Student: The target is a gamma-glutamylcyclotransferase family protein from Calditerrivibrio nitroreducens.

Target sequence: MKGALDTVEETKEKIFVYGTLKKGKQFNYLLSKAKFIGDAETVERYSLYFDGIPYLVKSDEVSYVKGEVYDIDSEMLKMIDAFEDHPNYYVREKIKVKLTGGDILSVWAYFFPEKRGKLIETGEY

Starting antibody Fv: VH: QVQLQQSGPEDVKPGASVKISCKASGYSSDMDKSFWNWVKQSPGKGLEWLAHIFSGVEPFYNPSLKSRATLTVDKSSSTVYLELRSLTSEDSSVYYCARERLSKSTEPEDYWGQGTTVTVSS VL: DIVMTQTPSSLPVSLGDQASISCRSSQSLDEYEDINYLEWYLQKPGQSPKLLIYKASNRFSGVPDRFSGSGSGTDFTLKISRVEAEDLGIYYCFQSLSLPYTFGAGTKLELK

Folding the sequences together gives this model.
Amino acid sequence: MKGALDTVEETKEKIFVYGTLKKGKQFNYLLSKAKFIGDAETVERYSLYFDGIPYLVKSDEVSYVKGEVYDIDSEMLKMIDAFEDHPNYYVREKIKVKLTGGDILSVWAYFFPEKRGKLIETGEY
Amino acid sequence: QVQLQQSGPEDVKPGASVKISCKASGYSSDMDKSFWNWVKQSPGKGLEWLAHIFSGVEPFYNPSLKSRATLTVDKSSSTVYLELRSLTSEDSSVYYCARERLSKSTEPEDYWGQGTTVTVSS
Amino acid sequence: DIVMTQTPSSLPVSLGDQASISCRSSQSLDEYEDINYLEWYLQKPGQSPKLLIYKASNRFSGVPDRFSGSGSGTDFTLKISRVEAEDLGIYYCFQSLSLPYTFGAGTKLELK
């Protein structure tokens, strides 16, 4: 059965990861079946804090946060929601990110409601 | 509070397979939010981390297992299984399951089964 | 694989002594901002391992304050300020930064 790429494009979600799910980080392997789209940074400014793990916060507009975009299916989105303890801990929202090549995408990102820990001034974890 | 109960001891011959169970009780809602680990302890040697699985995602296996292991989860019975194939005397060990919550909170979990002794004898 | 080297392999003590166990990793365990993915476990005779310390220096809930962990990067230490009989057993360090996760070879804390 062919057409996985076609159906994937029409039914897939996009996720922006900025923390432990990034390439080279502890839990990137959870995305091993996801299609990597590219490195990106947020179009809007947010703030990234660190207290054992990174926390993305909307209310302080400090930096363009750097991360990675993946295509994921609905099953993988449910798995990532469980990993992020959404909606009880992180809450995902759609945001705009710009890929290295300049394309702008609408993607899911996981936010924390309050500042926690120390600011990562560069916006890159 | 979670308790982990493992299946009983196994006495098998070289080349056989074994499937060890680890049943969780006392709690069901966090089954999907924890890593389930397996750890081996051979006689006269320390602990070796073997594998883990999270929420039905493809497990990660220590390469030392040489593709001889399969980890599965049965959510309906709250049970995790480790299957080991092509056993040799080097597989004679105590096998532990352990539950670790890699939740986004800073508080870890530390739940271990009682261990399952596997003896491979020719 | 990250190799975890523990010293000593055996540590004879009298009750009430201070004990110190060293663990060295072949690679830094500091992922970001001095958060080190290093744990200490105690396995008492006939029992499963139990967590003592996580992230190098944080005592797990219920662990007495005579236990302390320190160190960063590649060098870590577990100290027991006054050894009690229930502290006897085998201590393992464990890294949870990089798959496959790895244990040290263990340190047996035993009576002289």

All structures and effects here come from computation, not from experiment.

The first variant is H:K104R/L:S96T, numbered sequentially along the heavy (H:) and light (L:) chains. H:Lys104 in CDR-H3 lies against target Ile53, Phe83, Glu84, Tyr89 and Tyr90, while L:Ser96 in CDR-L3 hydrogen-bonds through its backbone to target Gln26. Do the swaps improve complementarity?

Tutor: Yes, predicted binding improves, and this becomes the parent. H:Arg104 keeps those neighbours, adding a hydrogen bond to target Thr20 and a salt bridge with Glu84. L:Thr96 retains the backbone bond. Arginine's broad, donor-rich tip plausibly helps, though the swaps share the credit.

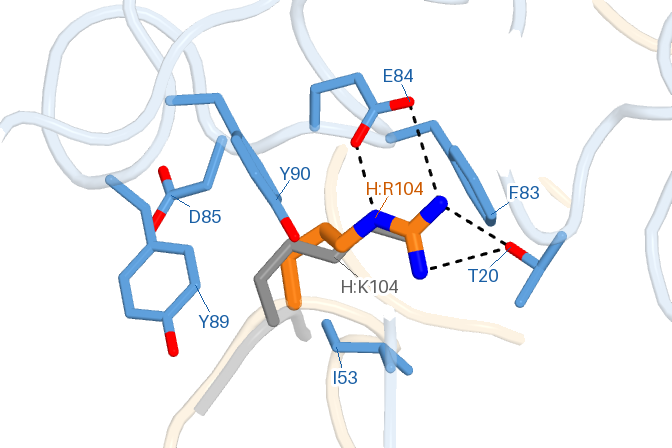
H:K104R near target Thr20, Glu84 and Tyr89, with the old side chain gray, the new one orange and target residues blue. Only one of the repeated predictions is pictured each time, with dashes for its possible hydrogen bonds; the description keeps to bonds found in a majority of the models.

Student: In H:S103Y/L:Y32D, the serine touches target Phe27 and Phe83 and bonds to the latter's backbone. The CDR-L1 tyrosine rests on target Phe50, Ile120 and Tyr125. Is binding preserved, improved or reduced?

Tutor: Reduced, by prediction. H:Tyr103 keeps only the packing against Phe83. L:Asp32 pairs with target Lys25 but leaves Phe50 and Ile120. A salt bridge may be poor compensation for uncovering that hydrophobic patch, although either swap could be responsible.

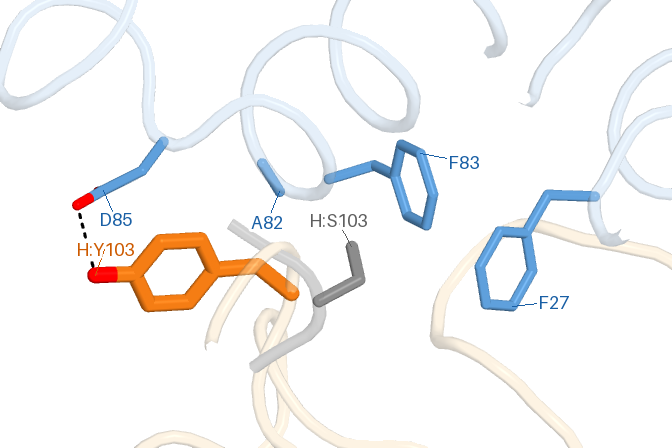
H:S103Y with target Phe27, Ala82, Phe83 and Asp85.

Student: L:Y37R/L:L99E replaces side chains contacting target Gln26 and Tyr29, respectively. Does it show enhanced affinity?

Tutor: No, modelled affinity is comparable, so the parent stays. L:Arg37 hydrogen-bonds to Gln26 and L:Glu99 still meets Tyr29, but H:His52 loses its bond to that tyrosine. Gains and losses may cancel.

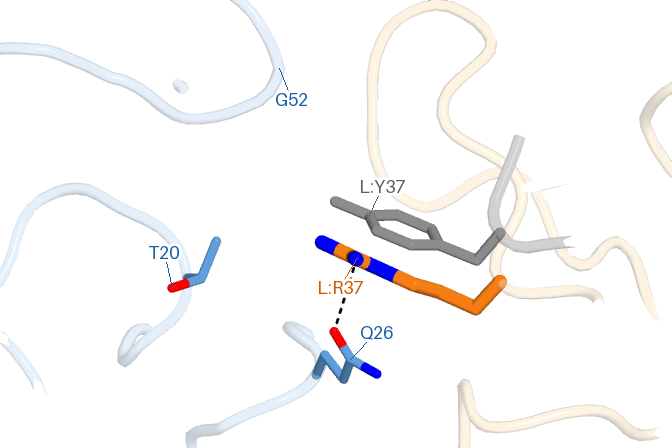
L:Y37R with target Thr20, Gln26 and Gly52.

Student: Which way does L:I35V/L:S98R shift affinity? L:Ile35 touches target Phe50 and Gly52, and L:Ser98 has no lasting contact.

Tutor: Upward; predicted affinity rises, and both swaps carry forward. The smaller L:Val35 keeps Phe50 and gives up Gly52, while L:Arg98 just grazes target Gly24. These modest changes don't explain the gain.

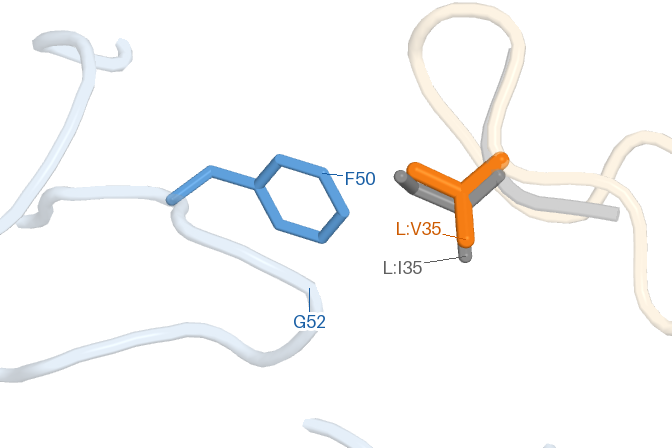
L:I35V with target Phe50 and Gly52.

Student: H:Arg104 bonds to target Thr20 and Glu84 and lies against Phe83, Tyr89 and Tyr90. Does H:R104T improve the fit?

Tutor: No, computed binding worsens. Threonine touches target Glu84, Asp85 and Tyr89, but makes neither polar bond and misses Phe83 and Tyr90. It probably offers too little packing to replace what arginine provided.

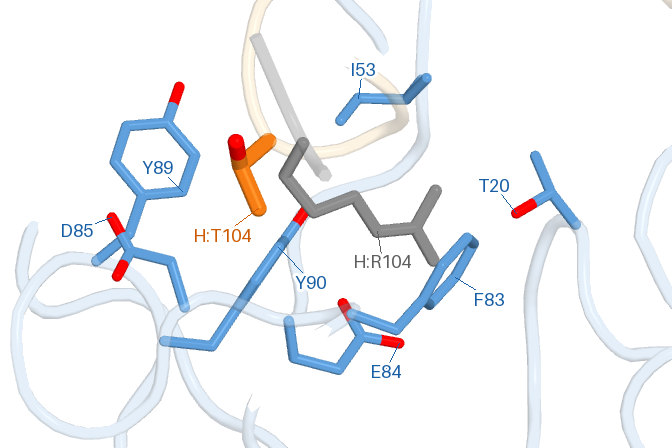
H:R104T with target Thr20, Glu84, Asp85 and Tyr89.

Student: And H:R104I, which gives up the same Thr20 and Glu84 bonds for a nonpolar side chain? Does binding hold, rise or fall?

Tutor: It is predicted to hold, and the parent keeps arginine. Isoleucine nestles against target Ile53, Glu84, Asp85, Tyr89 and Tyr90. Broad packing can apparently substitute for the polar bonds, so positive charge seems dispensable here.

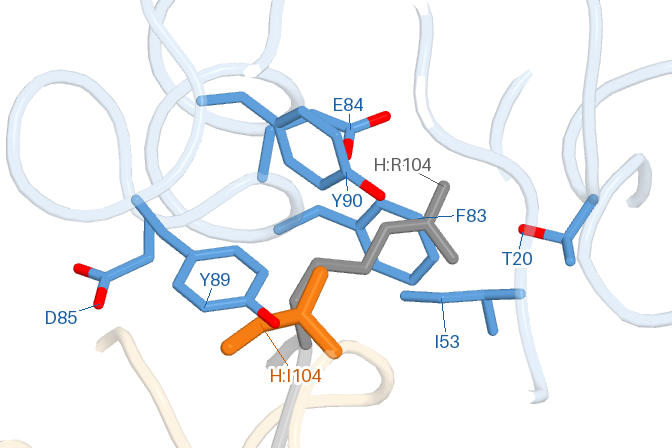
H:R104I with target Ile53, Glu84, Tyr89 and Tyr90.

Student: Next is H:F54Y/H:S103K. H:Phe54 in CDR-H2 sits on the target helix at Met79, Ala82 and Phe83, and H:Ser103 touches Phe83. Is affinity enhanced?

Tutor: No, it is diminished in the prediction. H:Tyr54 gains a hydrogen bond to the Phe83 backbone but loses Ala82, and H:Lys103 finds no stable partner. The hydroxyl may displace the ring on this nonpolar surface, but its effect can't be separated from the lysine's.

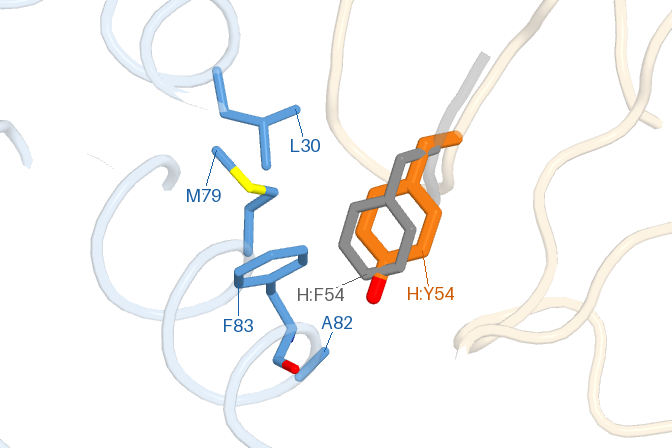
H:F54Y with target Leu30, Met79, Ala82 and Phe83.

Student: H:Lys33 in CDR-H1 forms a salt bridge with target Asp85, while L:Glu31 touches target Lys25 and hydrogen-bonds to Tyr125. Where does H:K33L/L:E31L move affinity?

Tutor: Downward; affinity is expected to drop. The heavy-chain leucine meets target Ala82 and the light-chain one stays on Lys25, but neither can form the old polar bond. H:Arg104 also loses Thr20. At least one of these charged side chains probably matters.

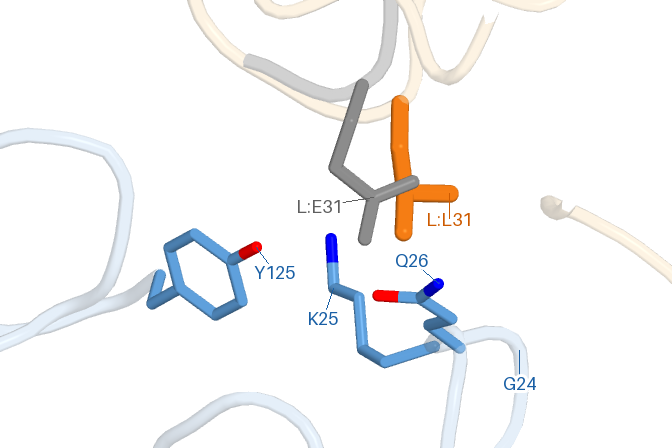
L:E31L with target Gly24, Lys25, Gln26 and Tyr125.

Student: H:E58Q/H:R104Q neutralizes the CDR-H2 glutamate paired with target Lys33 and the arginine bonded to target Thr20 and Glu84. Does complementarity improve?

Tutor: No, predicted binding is essentially unchanged, and neither swap is kept. H:Gln58 hydrogen-bonds to target Ser32. H:Gln104 bonds to Thr20 and Glu84 while touching Ile53 and Phe83. Neutral hydrogen bonds seem able to stand in for the salt bridges, unless opposing effects cancel.

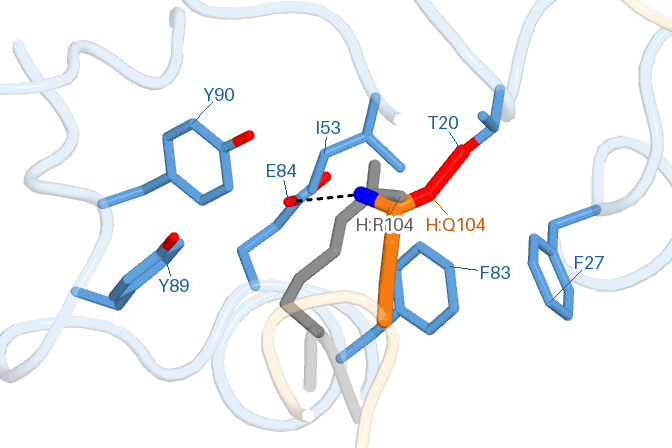
H:R104Q with target Thr20, Ile53, Phe83 and Glu84.

Student: H:R104M puts a flexible nonpolar chain where arginine reaches target Thr20, Glu84, Tyr89 and Tyr90. Is binding preserved, improved or reduced?

Tutor: Reduced, in the model. Methionine contacts only target Phe27 and Ile53. Hydrophobicity alone looks insufficient: it has neither glutamine's hydrogen bonds nor isoleucine's packing against the tyrosines.

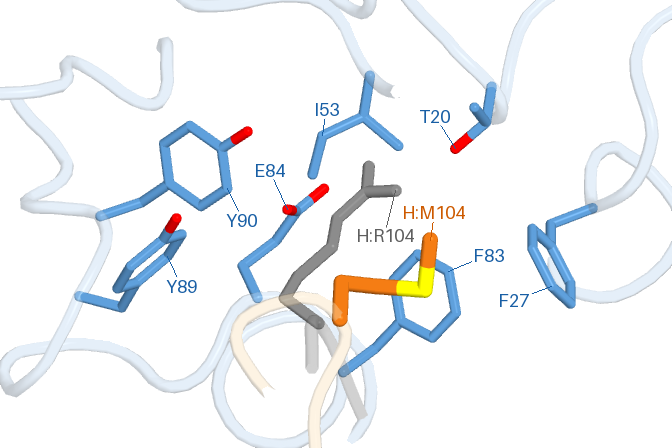
H:R104M with target Phe27, Ile53, Tyr89 and Tyr90.

Student: H:E58F replaces the glutamate that pairs with target Lys33. Does it show enhanced affinity over the parent?

Tutor: Yes, predicted affinity is greatly enhanced, making this the new parent. The ring settles on the helical target residues Glu75, Met76 and Met79. Nearby, H:Ser55 now touches Met79, and H:Phe60 meets target Tyr29 and Leu30. Some contacts go, including the L:Glu31 bond to target Tyr125. Methionines mould well around aromatic rings, and burying them is probably worth more than the salt bridge, whose partners water can also satisfy.

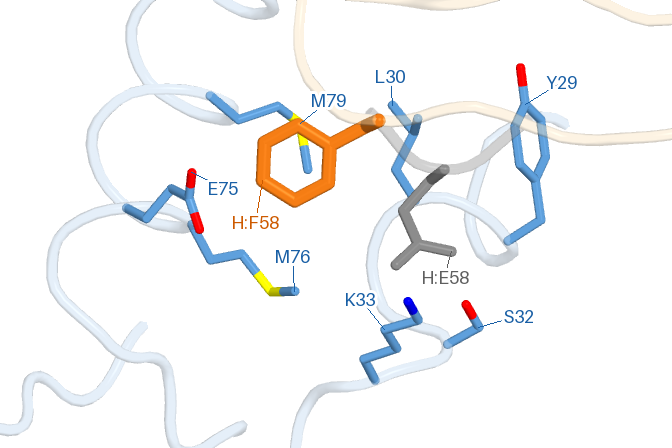
H:E58F with target Lys33, Glu75, Met76 and Met79.

Student: In this parent, H:Ser103 has no regular contact, and L:Tyr32 covers target Phe50, Ile120 and Tyr125. Which direction does H:S103K/L:Y32F take affinity?

Tutor: Downward; computed affinity falls. L:Phe32 keeps the same partners and H:Lys103 reaches target Phe27. However, H:Phe58 loses Glu75 and Met76, and H:Ser55 loses Met79. That loosening along the target helix may be the cost, though which swap causes it is unclear.

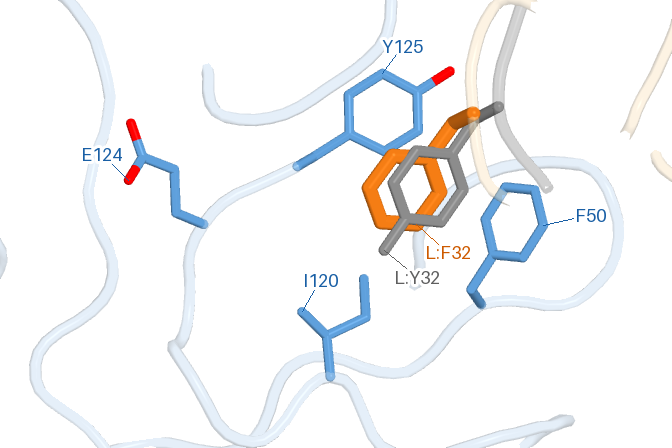
L:Y32F with target Phe50, Ile120, Glu124 and Tyr125.

Student: L:E33D shortens an acidic side chain lying against target Phe50. Does the fit improve?

Tutor: No, modelled binding stays about level, so the parent stands. Aspartate keeps Phe50 and forms a salt bridge with target Lys118. That loop lysine may be too mobile or solvated for the pairing to add much.

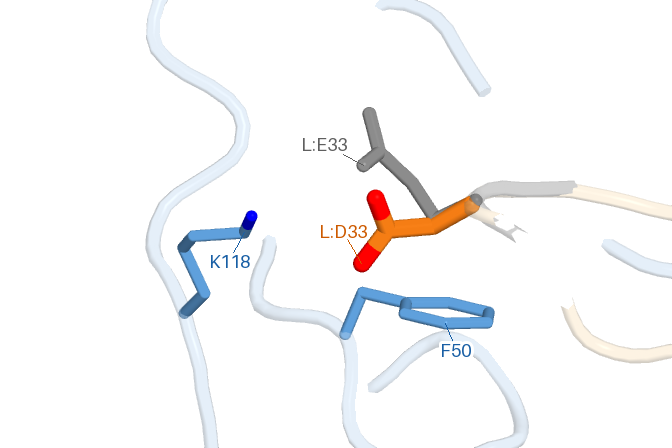
L:E33D with target Phe50 and Lys118.

Student: What about H:S103K/L:E33D, changing the unengaged serine along with that glutamate on target Phe50? Is binding preserved, improved or reduced?

Tutor: Preserved, as predicted here, and again nothing is adopted. H:Lys103 touches target Phe27, L:Asp33 pairs with target Lys118, and H:Phe35 regains target Phe83. Since the aspartate alone is neutral, the lysine appears tolerated in this setting, without benefit.

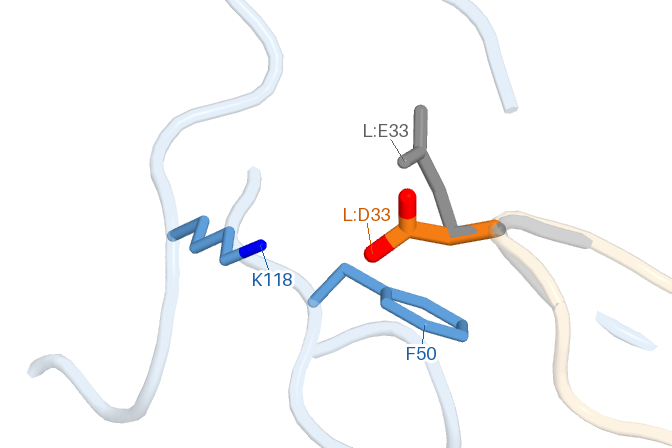
L:E33D with target Phe50 and Lys118.

Student: In H:F60Y/H:S105P, the phenylalanine lies on target Tyr29 and Leu30, while the CDR-H3 serine makes no persistent contact. Is affinity enhanced?

Tutor: No, expected affinity is diminished. H:Tyr60 only brushes Tyr29, and H:Pro105 gains no partner. H:Ser55 also loses target Met79, and H:Phe58 loses Met76. The hydroxyl may unsettle the hydrophobic cluster, or proline may reshape its loop.

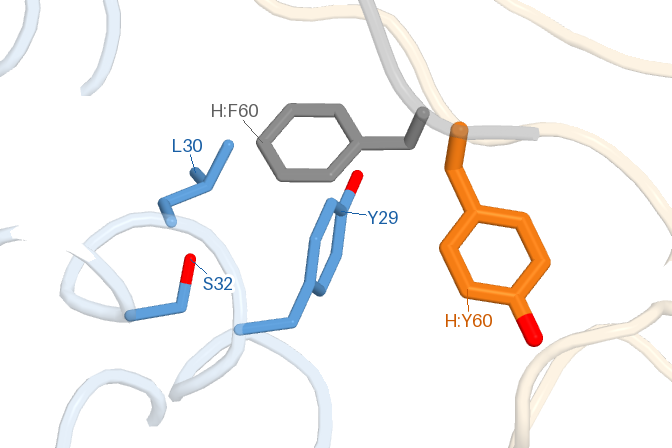
H:F60Y with target Tyr29, Leu30 and Ser32.

Student: L:Y32F by itself removes the hydroxyl from the ring on target Phe50, Ile120 and Tyr125. Which way does affinity shift?

Tutor: Neither way; predicted affinity is about the same, and tyrosine stays. Phenylalanine keeps those contacts, and L:Glu33 picks up a salt bridge with target Lys118. The ring seems to matter more than its hydroxyl. This also suggests that the drop with H:S103K/L:Y32F involves the lysine or the combination.

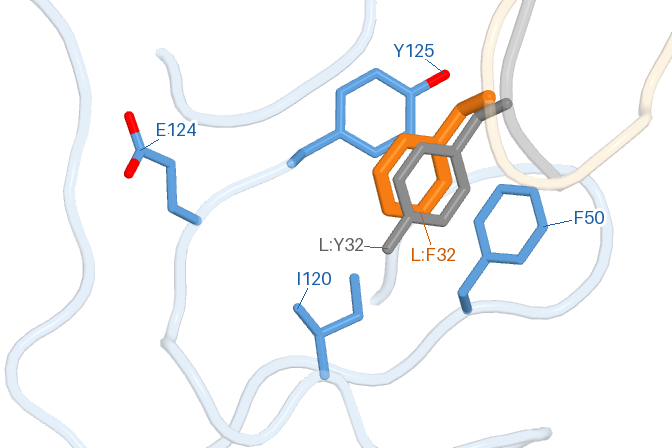
L:Y32F with target Phe50, Ile120, Glu124 and Tyr125.

Student: Which design is best overall?

Tutor: The one carrying H:E58F/H:K104R/L:I35V/L:S96T/L:S98R. Its predicted binding is far better than the start's, and its interface is modelled with confidence.

Final sequences: VH: QVQLQQSGPEDVKPGASVKISCKASGYSSDMDKSFWNWVKQSPGKGLEWLAHIFSGVFPFYNPSLKSRATLTVDKSSSTVYLELRSLTSEDSSVYYCARERLSRSTEPEDYWGQGTTVTVSS VL: DIVMTQTPSSLPVSLGDQASISCRSSQSLDEYEDVNYLEWYLQKPGQSPKLLIYKASNRFSGVPDRFSGSGSGTDFTLKISRVEAEDLGIYYCFQTLRLPYTFGAGTKLELK

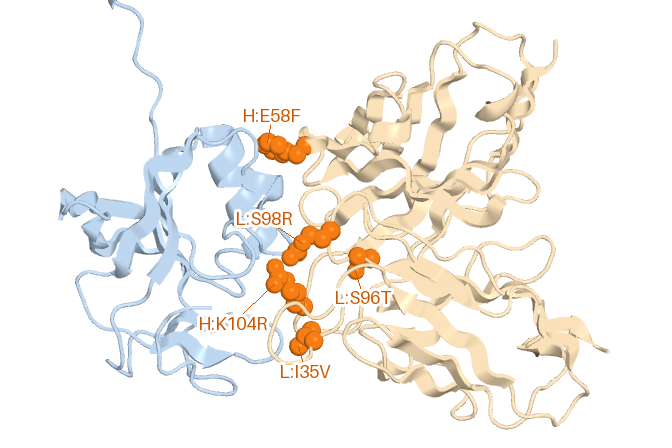
The final complex, with the target pale blue, the binder pale orange and side chains that differ from the start as orange spheres.

Student: What does this target want from a binder?

Tutor: The predictions chiefly favor hydrophobic cover of its helices. H:Phe58 on target Glu75, Met76 and Met79 gives the clearest gain, flanked by H:Phe54 on Met79, Ala82 and Phe83, and H:Phe60 on Tyr29 and Leu30. Target Phe50, Ile120 and Tyr125 suit an aromatic ring at L:32, either tyrosine or phenylalanine.

H:104 seems to need either hydrogen bonding toward target Thr20, as with arginine or glutamine, or isoleucine's broad packing. The best design also keeps H:Lys33 on target Asp85 and L:Glu31 beside target Lys25 and Gln26, while L:Arg98 bonds to the target's Gly24 backbone.

The predictions disfavor threonine or methionine at H:104. With less certainty, because the swaps come in pairs, they warn against tyrosine at H:54 or H:60, aspartate at L:32, larger residues at H:103, and leucines replacing H:Lys33 and L:Glu31. An extra salt bridge is not enough to expect tighter binding, especially if it costs aromatic packing.